The site on this target, a DUF3127 domain-containing protein from Bacteroidota, poses a problem of mixed chemistry. Its strands and loops display aromatic rings among lysines, arginines and acidic side chains, so a binder has to cover nonpolar surface while leaving the neighbouring charges with partners or access to water.

Target sequence: MALSVKGKVDQILKPESGVSRAGKEWSKQEFVIETDEQYPRKVCFTLFGDKVDLVKGLSAGEEVDVSFNLESREYNGRWFHNINAWKIDKVSADGNLPEPPPEFGMDDIPPEPSEDSAGDLPF

Starting design, a helical minibinder of 88 residues: GPEEMMAMFEKIFDMIMFYMYELRDSGLSAKKVRKKAAKYKKDLEDEAGEQGEDFRDFVKEAFGSEAEDYIQELAAAEAAASGAPNNQ

Backbone model:
């Protein structure tokens, strides 16, 4: 079953990267949201590898819906946990023009361009 | 100290999860994943072992288990696909 949670981006932590002994490049980045709940909670997500790109263009204060996996491993009586994000959907899009539902005619020319247009949306 | 040891376990756990992400994202057959996972396991065990034998053991157990589970899942999916179509 897919897991997701909505919230507001609280902070984006410093990216970490390196090269393993075998020469494999690795990268990791964490980010925190505050959940949209009666009692909001902070959740810190981890992104690995090329999933680090998911936070590019994300800013504190944005509303998001984060899809994630929970993974844990026990060792010597202790549990290690990760909340691994694999998708981030913005809840409100404010960066680009909305897609226009109506289509313009092709006119610009015969005549009255200002009167022909239902709006300012090119097609 | 104990805080340093815990930080190292957390770092190694992150590396295990990174390597598993790469295997799952590889697009390789179960046979090829098994070969690549064996190489990854050895490389990660060797790197962790430089920090201590407990860390090597952590890799051996945790990565080995995750990789084997994935390989078996992938092999089962391949077997189902090869038996499903009637025309080869």
């Amino acid at each position: 079953m897919a897991l997701s949670v909505k919230g507001k981006v609280d902070q984006i932590l410093k990216p970490e990267s390196g090269v393993s002994r075998a020469g494999k490049e690795w990268s990791k980045q964490e980010f925190v949201i505050e959940t949209d709940e009666q009692y909001p909670r902070k959740v810190c997500f981890t992104l690995f590898g090329d999933k680090v790109d998911l936070v590019k263009g994300l800013s504190a204060g944005e509303e998001v819906d984060v899809s994630f996996n929970l993974e844990s491993r026990e060792y010597n009586g202790r549990w290690f946990h990760n909340i691994n994000a694999w998708k981030i959907d913005k809840v409100s899009a404010d960066g680009n023009l909305p897609e226009p539902p109506p289509e313009f005619g092709m006119d610009d020319i015969p005549p009255e361009p200002s009167e022909d247009s239902a709006g300012d949306l090119p097609f | 100290g104990p805080e340093e040891m815990m930080a190292m376990f957390e770092k190694i756990f992150d590396m295990i999860m990174f390597y598993m992400y790469e295997l799952r994202d590889s697009g390789l057959s179960a046979k090829k994943v098994r070969k690549k996972a064996a190489k990854y396991k050895k490389d990660l065990e060797d790197e962790a072992g430089e920090q201590g034998e407990d860390f090597r053991d952590f890799v051996k157990e945790a990565f080995g288990s995750e990789a084997e589970d994935y390989i078996q899942e992938l092999a089962a999916a391949e077997a189902a696909a090869s038996g499903a179509p009637n025309n080869q």

All structures and binding effects described here come from computation, and none has been measured. Each mutant is made from the working design, meaning the best one so far, and is compared with it.

## Mutant 1: M6E and E47Y

Bearing M6E and E47Y, the binder is predicted to bind the target with about unchanged strength. In helix 1, Met6 rests on target Phe80, whereas Glu6 forms a salt bridge with target Arg78. In helix 2, Tyr47 gives up the contacts of Glu47 with target Ser20 and Arg21. The pose shifts, and binder Asp43 gains a hydrogen bond to the backbone of target Ala22. Gains may offset losses, and neither mutation is kept.

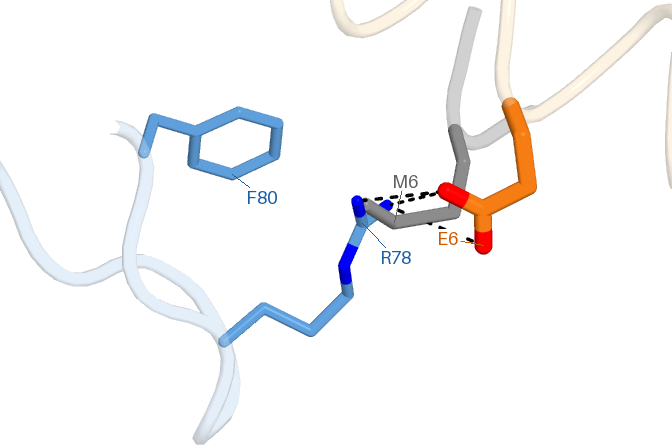
M6E beside target Arg78 and Phe80, with the old side chain in gray, the new one in orange and target residues in blue. Dashes in these pictures mark polar contacts in a single prediction; the text counts only contacts that most of the models share.

## Mutant 2: Y21N and D54E

For Y21N with D54E, the predicted call is enhanced binding. Tyr21 in helix 1 lies against target Asp50 and Lys51, hydrogen bonding to the aspartate; the smaller Asn21 bonds to target Asn84 instead. Position 54 in helix 3 keeps its backbone hydrogen bond to target Tyr75. The new pairing of amides is the more plausible cause, although it is not tested alone. Both mutations enter the working design.

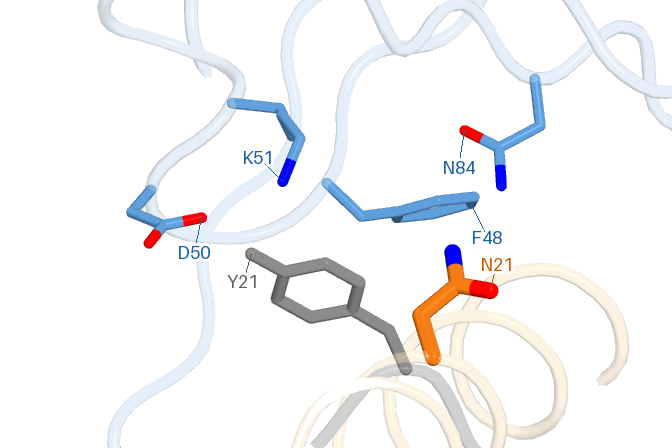
Y21N with target Phe48, Asp50, Lys51 and Asn84.

## Mutant 3: E22Q and E50Y

The mutant carrying E22Q and E50Y is expected to bind less avidly than the working design. Gln22 in helix 1 only grazes target Lys24, with which Glu22 forms a salt bridge. Tyr50 in helix 2 still leans on target Arg21 but cannot pair with its charge. Losing these salt bridges probably explains the decline, and both mutations are dropped.

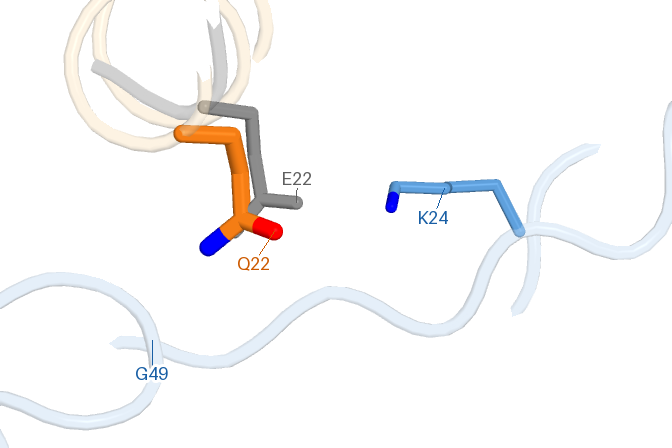
E22Q near target Lys24 and Gly49.

## Mutant 4: E47Y

With E47Y alone, computed affinity is lower than that of the working design. Binder Glu47 fits against target Ser20 and Arg21 and hydrogen bonds to the Arg21 backbone, while tyrosine finds no lasting contact. A flexible carboxylate seems to suit this loop edge better than a bulky ring. Glu47 stays; in mutant 1, M6E or the shifted pose may have masked the cost of replacing it.

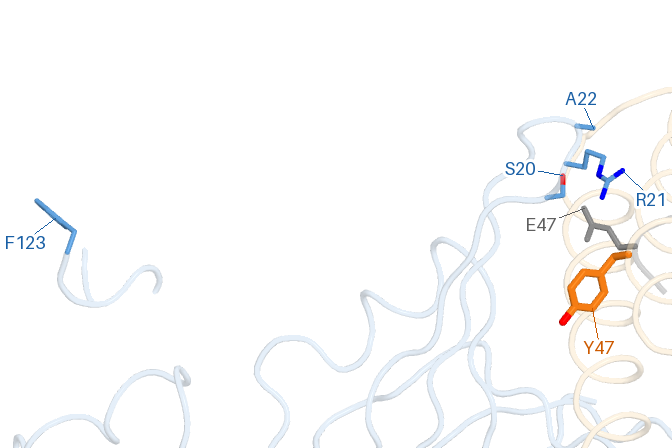
E47Y with target Ser20, Arg21 and Ala22.

## Mutant 5: E50Q and E66I

With E50Q and E66I in place, the binder is predicted to outbind the working design. Gln50 stays against target Arg21, and Ile66 in helix 3 against target Arg73, but each position loses its salt bridge. Binder Asp69 takes over the pairing with Arg73, while binder Phe18 loses touch with target Gly49.

Arginine has a hydrocarbon stem as well as a charged tip, so isoleucine and aspartate may serve it better together than Glu66 does. The mutations cannot be credited separately, and both are carried forward.

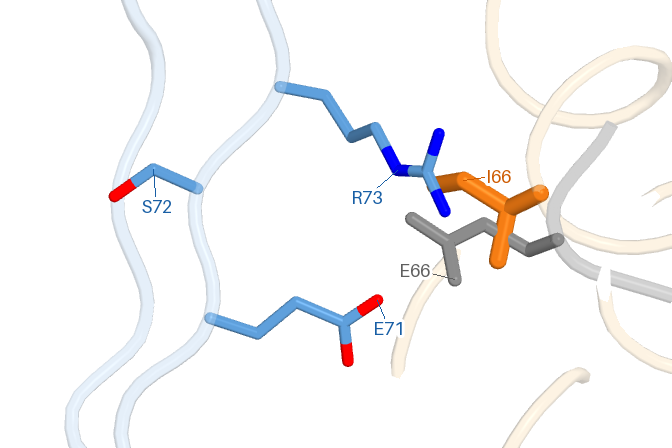
E66I with target Glu71, Ser72 and Arg73.

## Mutant 6: A62I

The model suggests that A62I leaves affinity higher than before. In the working design, Ala62 in helix 3 has no stable contact with the target. Isoleucine reaches target Arg73 and Tyr75, and binder Phe18 regains target Gly49. The larger nonpolar side chain probably fills space beside the arginine stem and the tyrosine ring. This single mutation joins the working design.

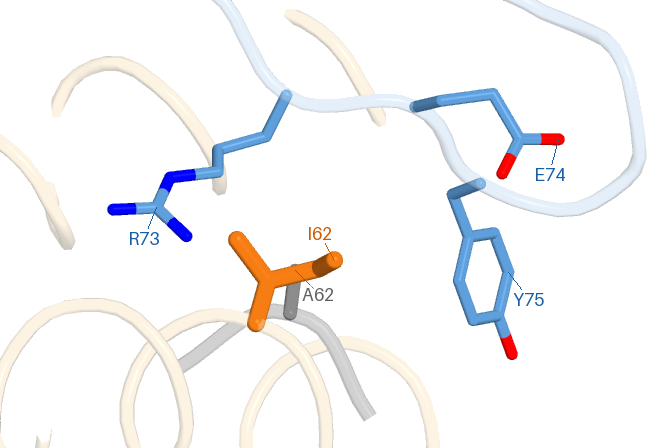
A62I with target Arg73, Glu74 and Tyr75.

## Mutant 7: F9S and E61D

Bearing F9S and E61D, the binder is predicted to bind far less strongly. Phe9 in helix 1 sits against target Phe80, but serine merely brushes target Tyr75. In helix 3, shortening Glu61 to aspartate removes its contact with Tyr75. Binder Met6, Phe13 and Asp14 also lose packing, and Asp14 comes near the like charge of target Glu16. Trimming both side chains may loosen the fit around this aromatic patch. Neither mutation is kept.

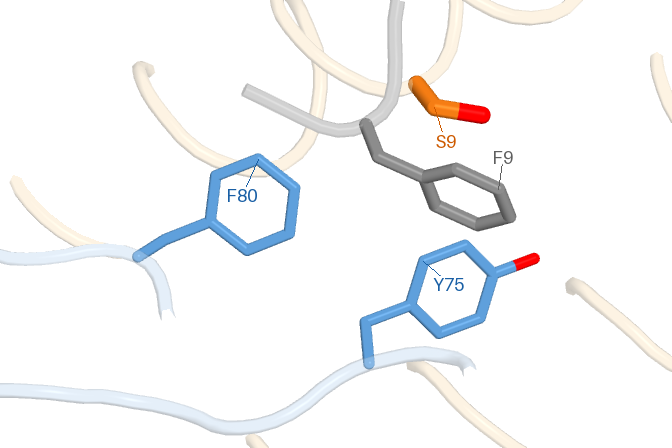
F9S with target Tyr75 and Phe80.

## Mutant 8: D25Q and E54I

For D25Q with E54I, the prediction is essentially no change in binding. Gln25 in helix 1 forfeits the salt bridge of Asp25 with target Lys51, and binder position 54 hardly reaches target Tyr75 with either side chain. Exposed salt bridges often contribute little because water competes for the charges, which may apply here. The working design stands.

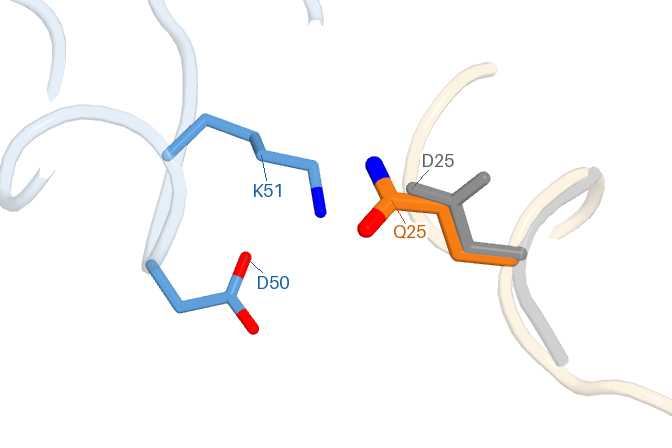
D25Q near target Asp50 and Lys51.

## Mutant 9: N21D and F58M

The N21D and F58M mutant is expected to bind about as well as the working design. Asp21 keeps the hydrogen bond to target Asn84, adding a salt bridge with target Lys51 and contact with target Phe48. Met58 in helix 3 covers target Tyr75 and Phe80 as Phe58 does, and adds a backbone hydrogen bond to Tyr75. The contacts do not explain why these additions bring no gain. Neither mutation is adopted.

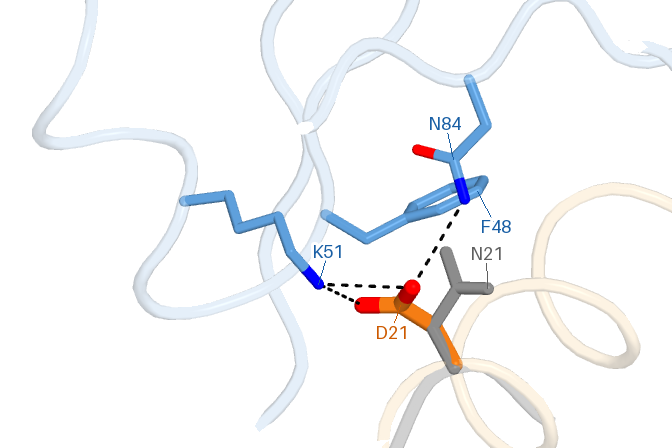
N21D with target Phe48, Lys51 and Asn84.

## Mutant 10: F18I and F58I

With F18I and F58I, modelled affinity is far lower than that of the working design. Phe18 in helix 1 normally spans target Lys24, Glu25, Trp26, Phe48 and Gly49, while Phe58 meets target Tyr75 and Phe80. The mutant cannot be placed reliably on the target, so its contacts are unknown. Branched isoleucine may be a poor substitute for a broad ring at either or both positions, and the phenylalanines stay.

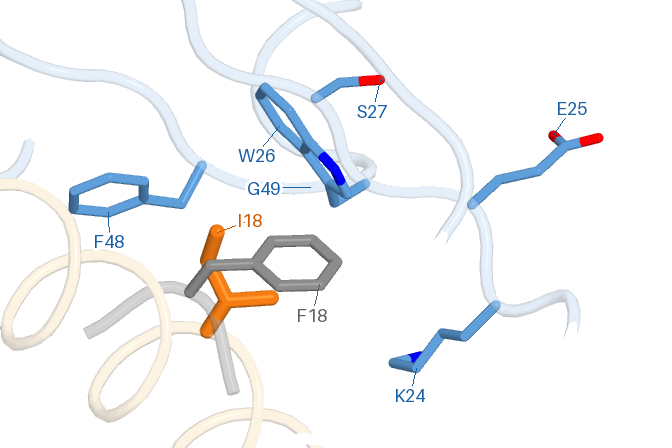
F18I with target Lys24, Glu25, Trp26, Phe48 and Gly49.

## Mutant 11: M6T and D57A

With M6T and D57A in place, the binder appears to match the working design in predicted affinity. Met6 now touches target Arg78 and Phe80; threonine leaves the ring but stays against Arg78 and hydrogen bonds to it. Position 57 in helix 3 only skims target Tyr75 before and after. The polar contact may compensate for lost packing, and the working design is unchanged.

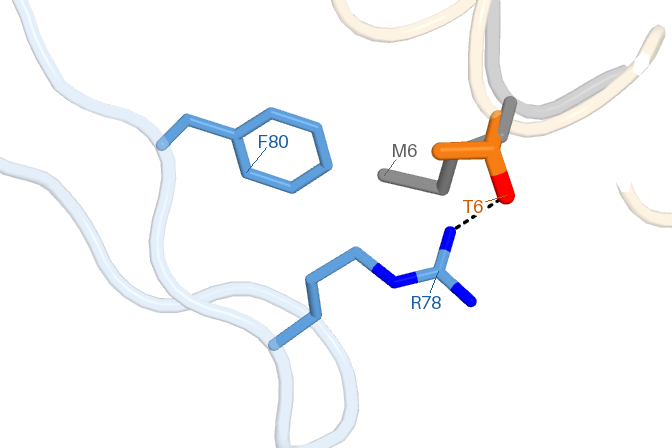
M6T with target Arg78 and Phe80.

## Mutant 12: M6V and E61Q

The model suggests that M6V with E61Q leaves affinity much lower than before. Val6 holds neither Arg78 nor Phe80 of the target, and Gln61 loses target Tyr75. Binder Phe58 also parts from Phe80, and binder Asp14 again approaches target Glu16. As in mutant 7, a large loss accompanies replacement of Glu61, but each time helix 1 changes too, so the cause is unresolved. Both mutations are discarded.

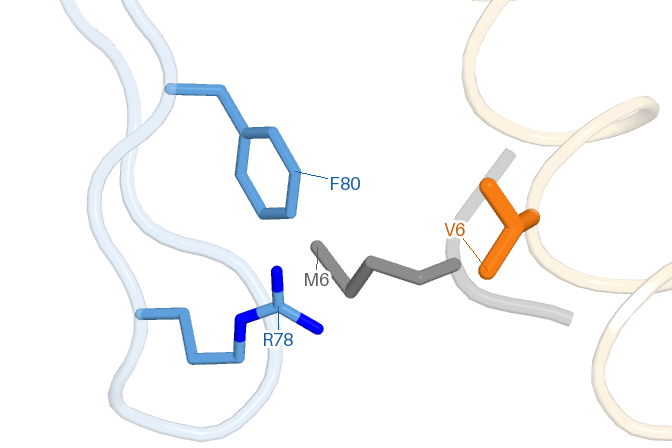
M6V with target Arg78 and Phe80.

## Mutant 13: F18Q and D69E

Bearing F18Q and D69E, the binder is computed to bind less strongly. Gln18 retains target Trp26 and Phe48 but no longer reaches Lys24, Glu25 or Gly49. Binder Tyr40 loses target Lys24, and binder Asp43 its hydrogen bond to target Ser20. Since Glu69 in helix 3 preserves the salt bridge with target Arg73, the missing ring is the likelier cause. Neither mutation is retained.

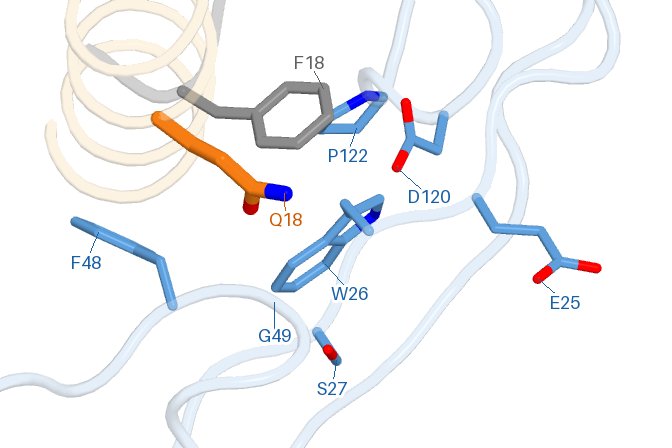
F18Q, with the old binder laid onto the new pose, near target Glu25, Trp26, Phe48 and Gly49.

## Mutant 14: Y40K and I66M

For Y40K with I66M, the predicted call is reduced binding. Tyr40 in helix 2 lies along target Lys24, whereas Lys40 makes no persistent contact, perhaps because like charges repel. Met66 still meets target Arg73. Among other losses, binder Phe18 also lets go of Lys24, which points tentatively to position 40. The working design keeps Tyr40 and Ile66.

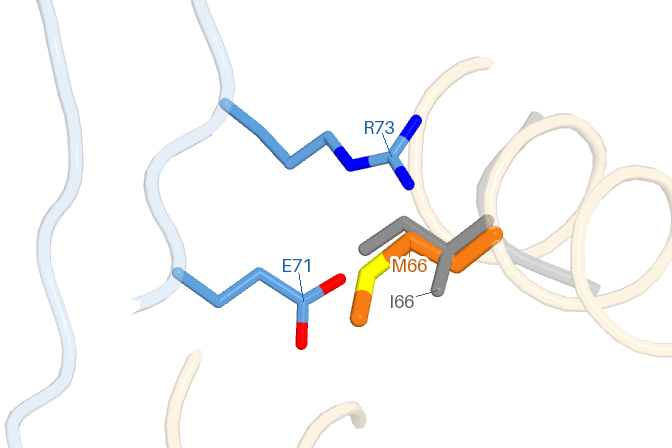
I66M with target Glu71 and Arg73.

## Mutant 15: D14N

The D14N mutant is expected to bind about as well as the working design. Asn14 in helix 1 remains against target Lys28, without the salt bridge or the contact with target Phe48 that aspartate provides. Because this mutation comes alone, it suggests that the charge offers little net benefit here. Asp14 stays.

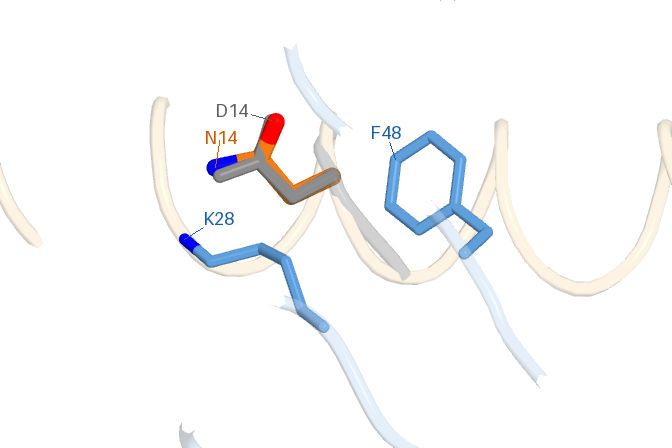
D14N with target Lys28 and Phe48.

## Mutant 16: E22Y and I66Q

With E22Y and I66Q, predicted affinity falls far below that of the working design. Tyr22 loses the salt bridge to target Lys24 and finds no steady replacement. Gln66 stays on target Arg73 and adds a hydrogen bond to target Glu71. Binder Phe18 and Asp43 lose their holds on target Lys24 and Ser20, respectively. Together with mutant 3, this suggests that Glu22 matters, though neither mutant isolates it. Both mutations are set aside.

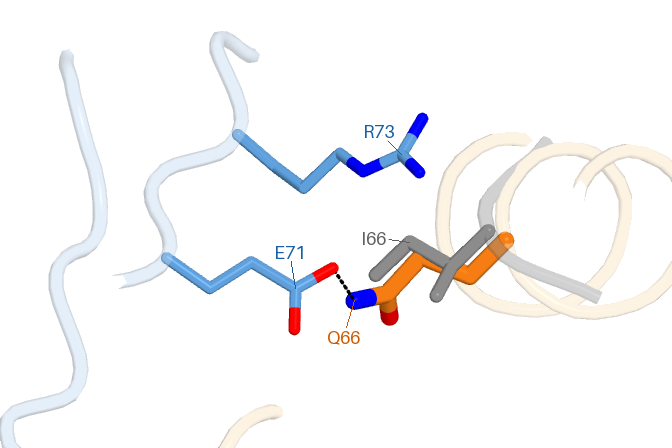
I66Q with target Glu71 and Arg73.

## What the target asks of a binder

The best design overall is mutant 6, which carries Y21N, E50Q, D54E, A62I and E66I. It is predicted to bind far better than the start, with a confidently modelled interface.

Final sequence: GPEEMMAMFEKIFDMIMFYMNELRDSGLSAKKVRKKAAKYKKDLEDEAGQQGEEFRDFVKEIFGSIAEDYIQELAAAEAAASGAPNNQ

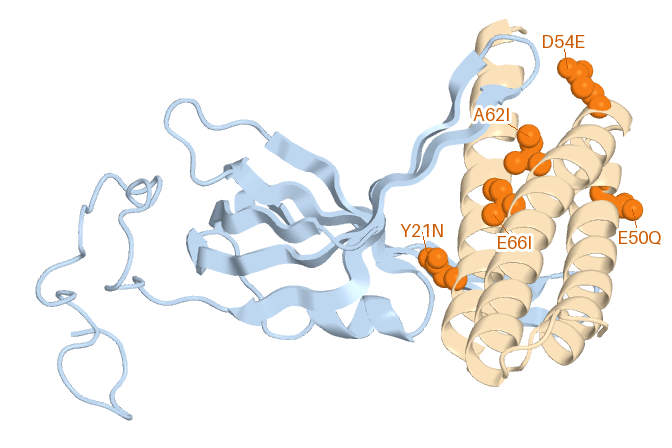
The whole final complex, with the target in pale blue, the binder in pale orange and side chains that differ from the start as orange spheres.

The predictions favor substantial nonpolar side chains over the target's aromatic patches. Binder Met15, Met17 and Phe18 cover the region of target Trp26 and Phe48, while binder Phe9, Phe13 and Phe58 gather around target Phe80. Isoleucine at binder position 62, against target Arg73 and Tyr75, is the one gain traced to a single mutation. Nearby, nonpolar Ile66 and acidic Asp69 form the favored combination for that arginine.

Around this core, the predictions favor binder Glu47 at the backbone of target Arg21. With less certainty, because the evidence comes from paired mutations, they favor binder Glu22 and Tyr40 at target Lys24, binder Glu61 at target Tyr75, and a short hydrogen-bonding residue at position 21 for target Asn84. The binder's charges at positions 14 and 25 appear dispensable.

The changes to avoid, on these predictions, are removing the ring at binder position 18, placing tyrosine at 22 or 47, bringing a lysine close to target Lys24, and giving up contacts with target Tyr75 and Phe80 together.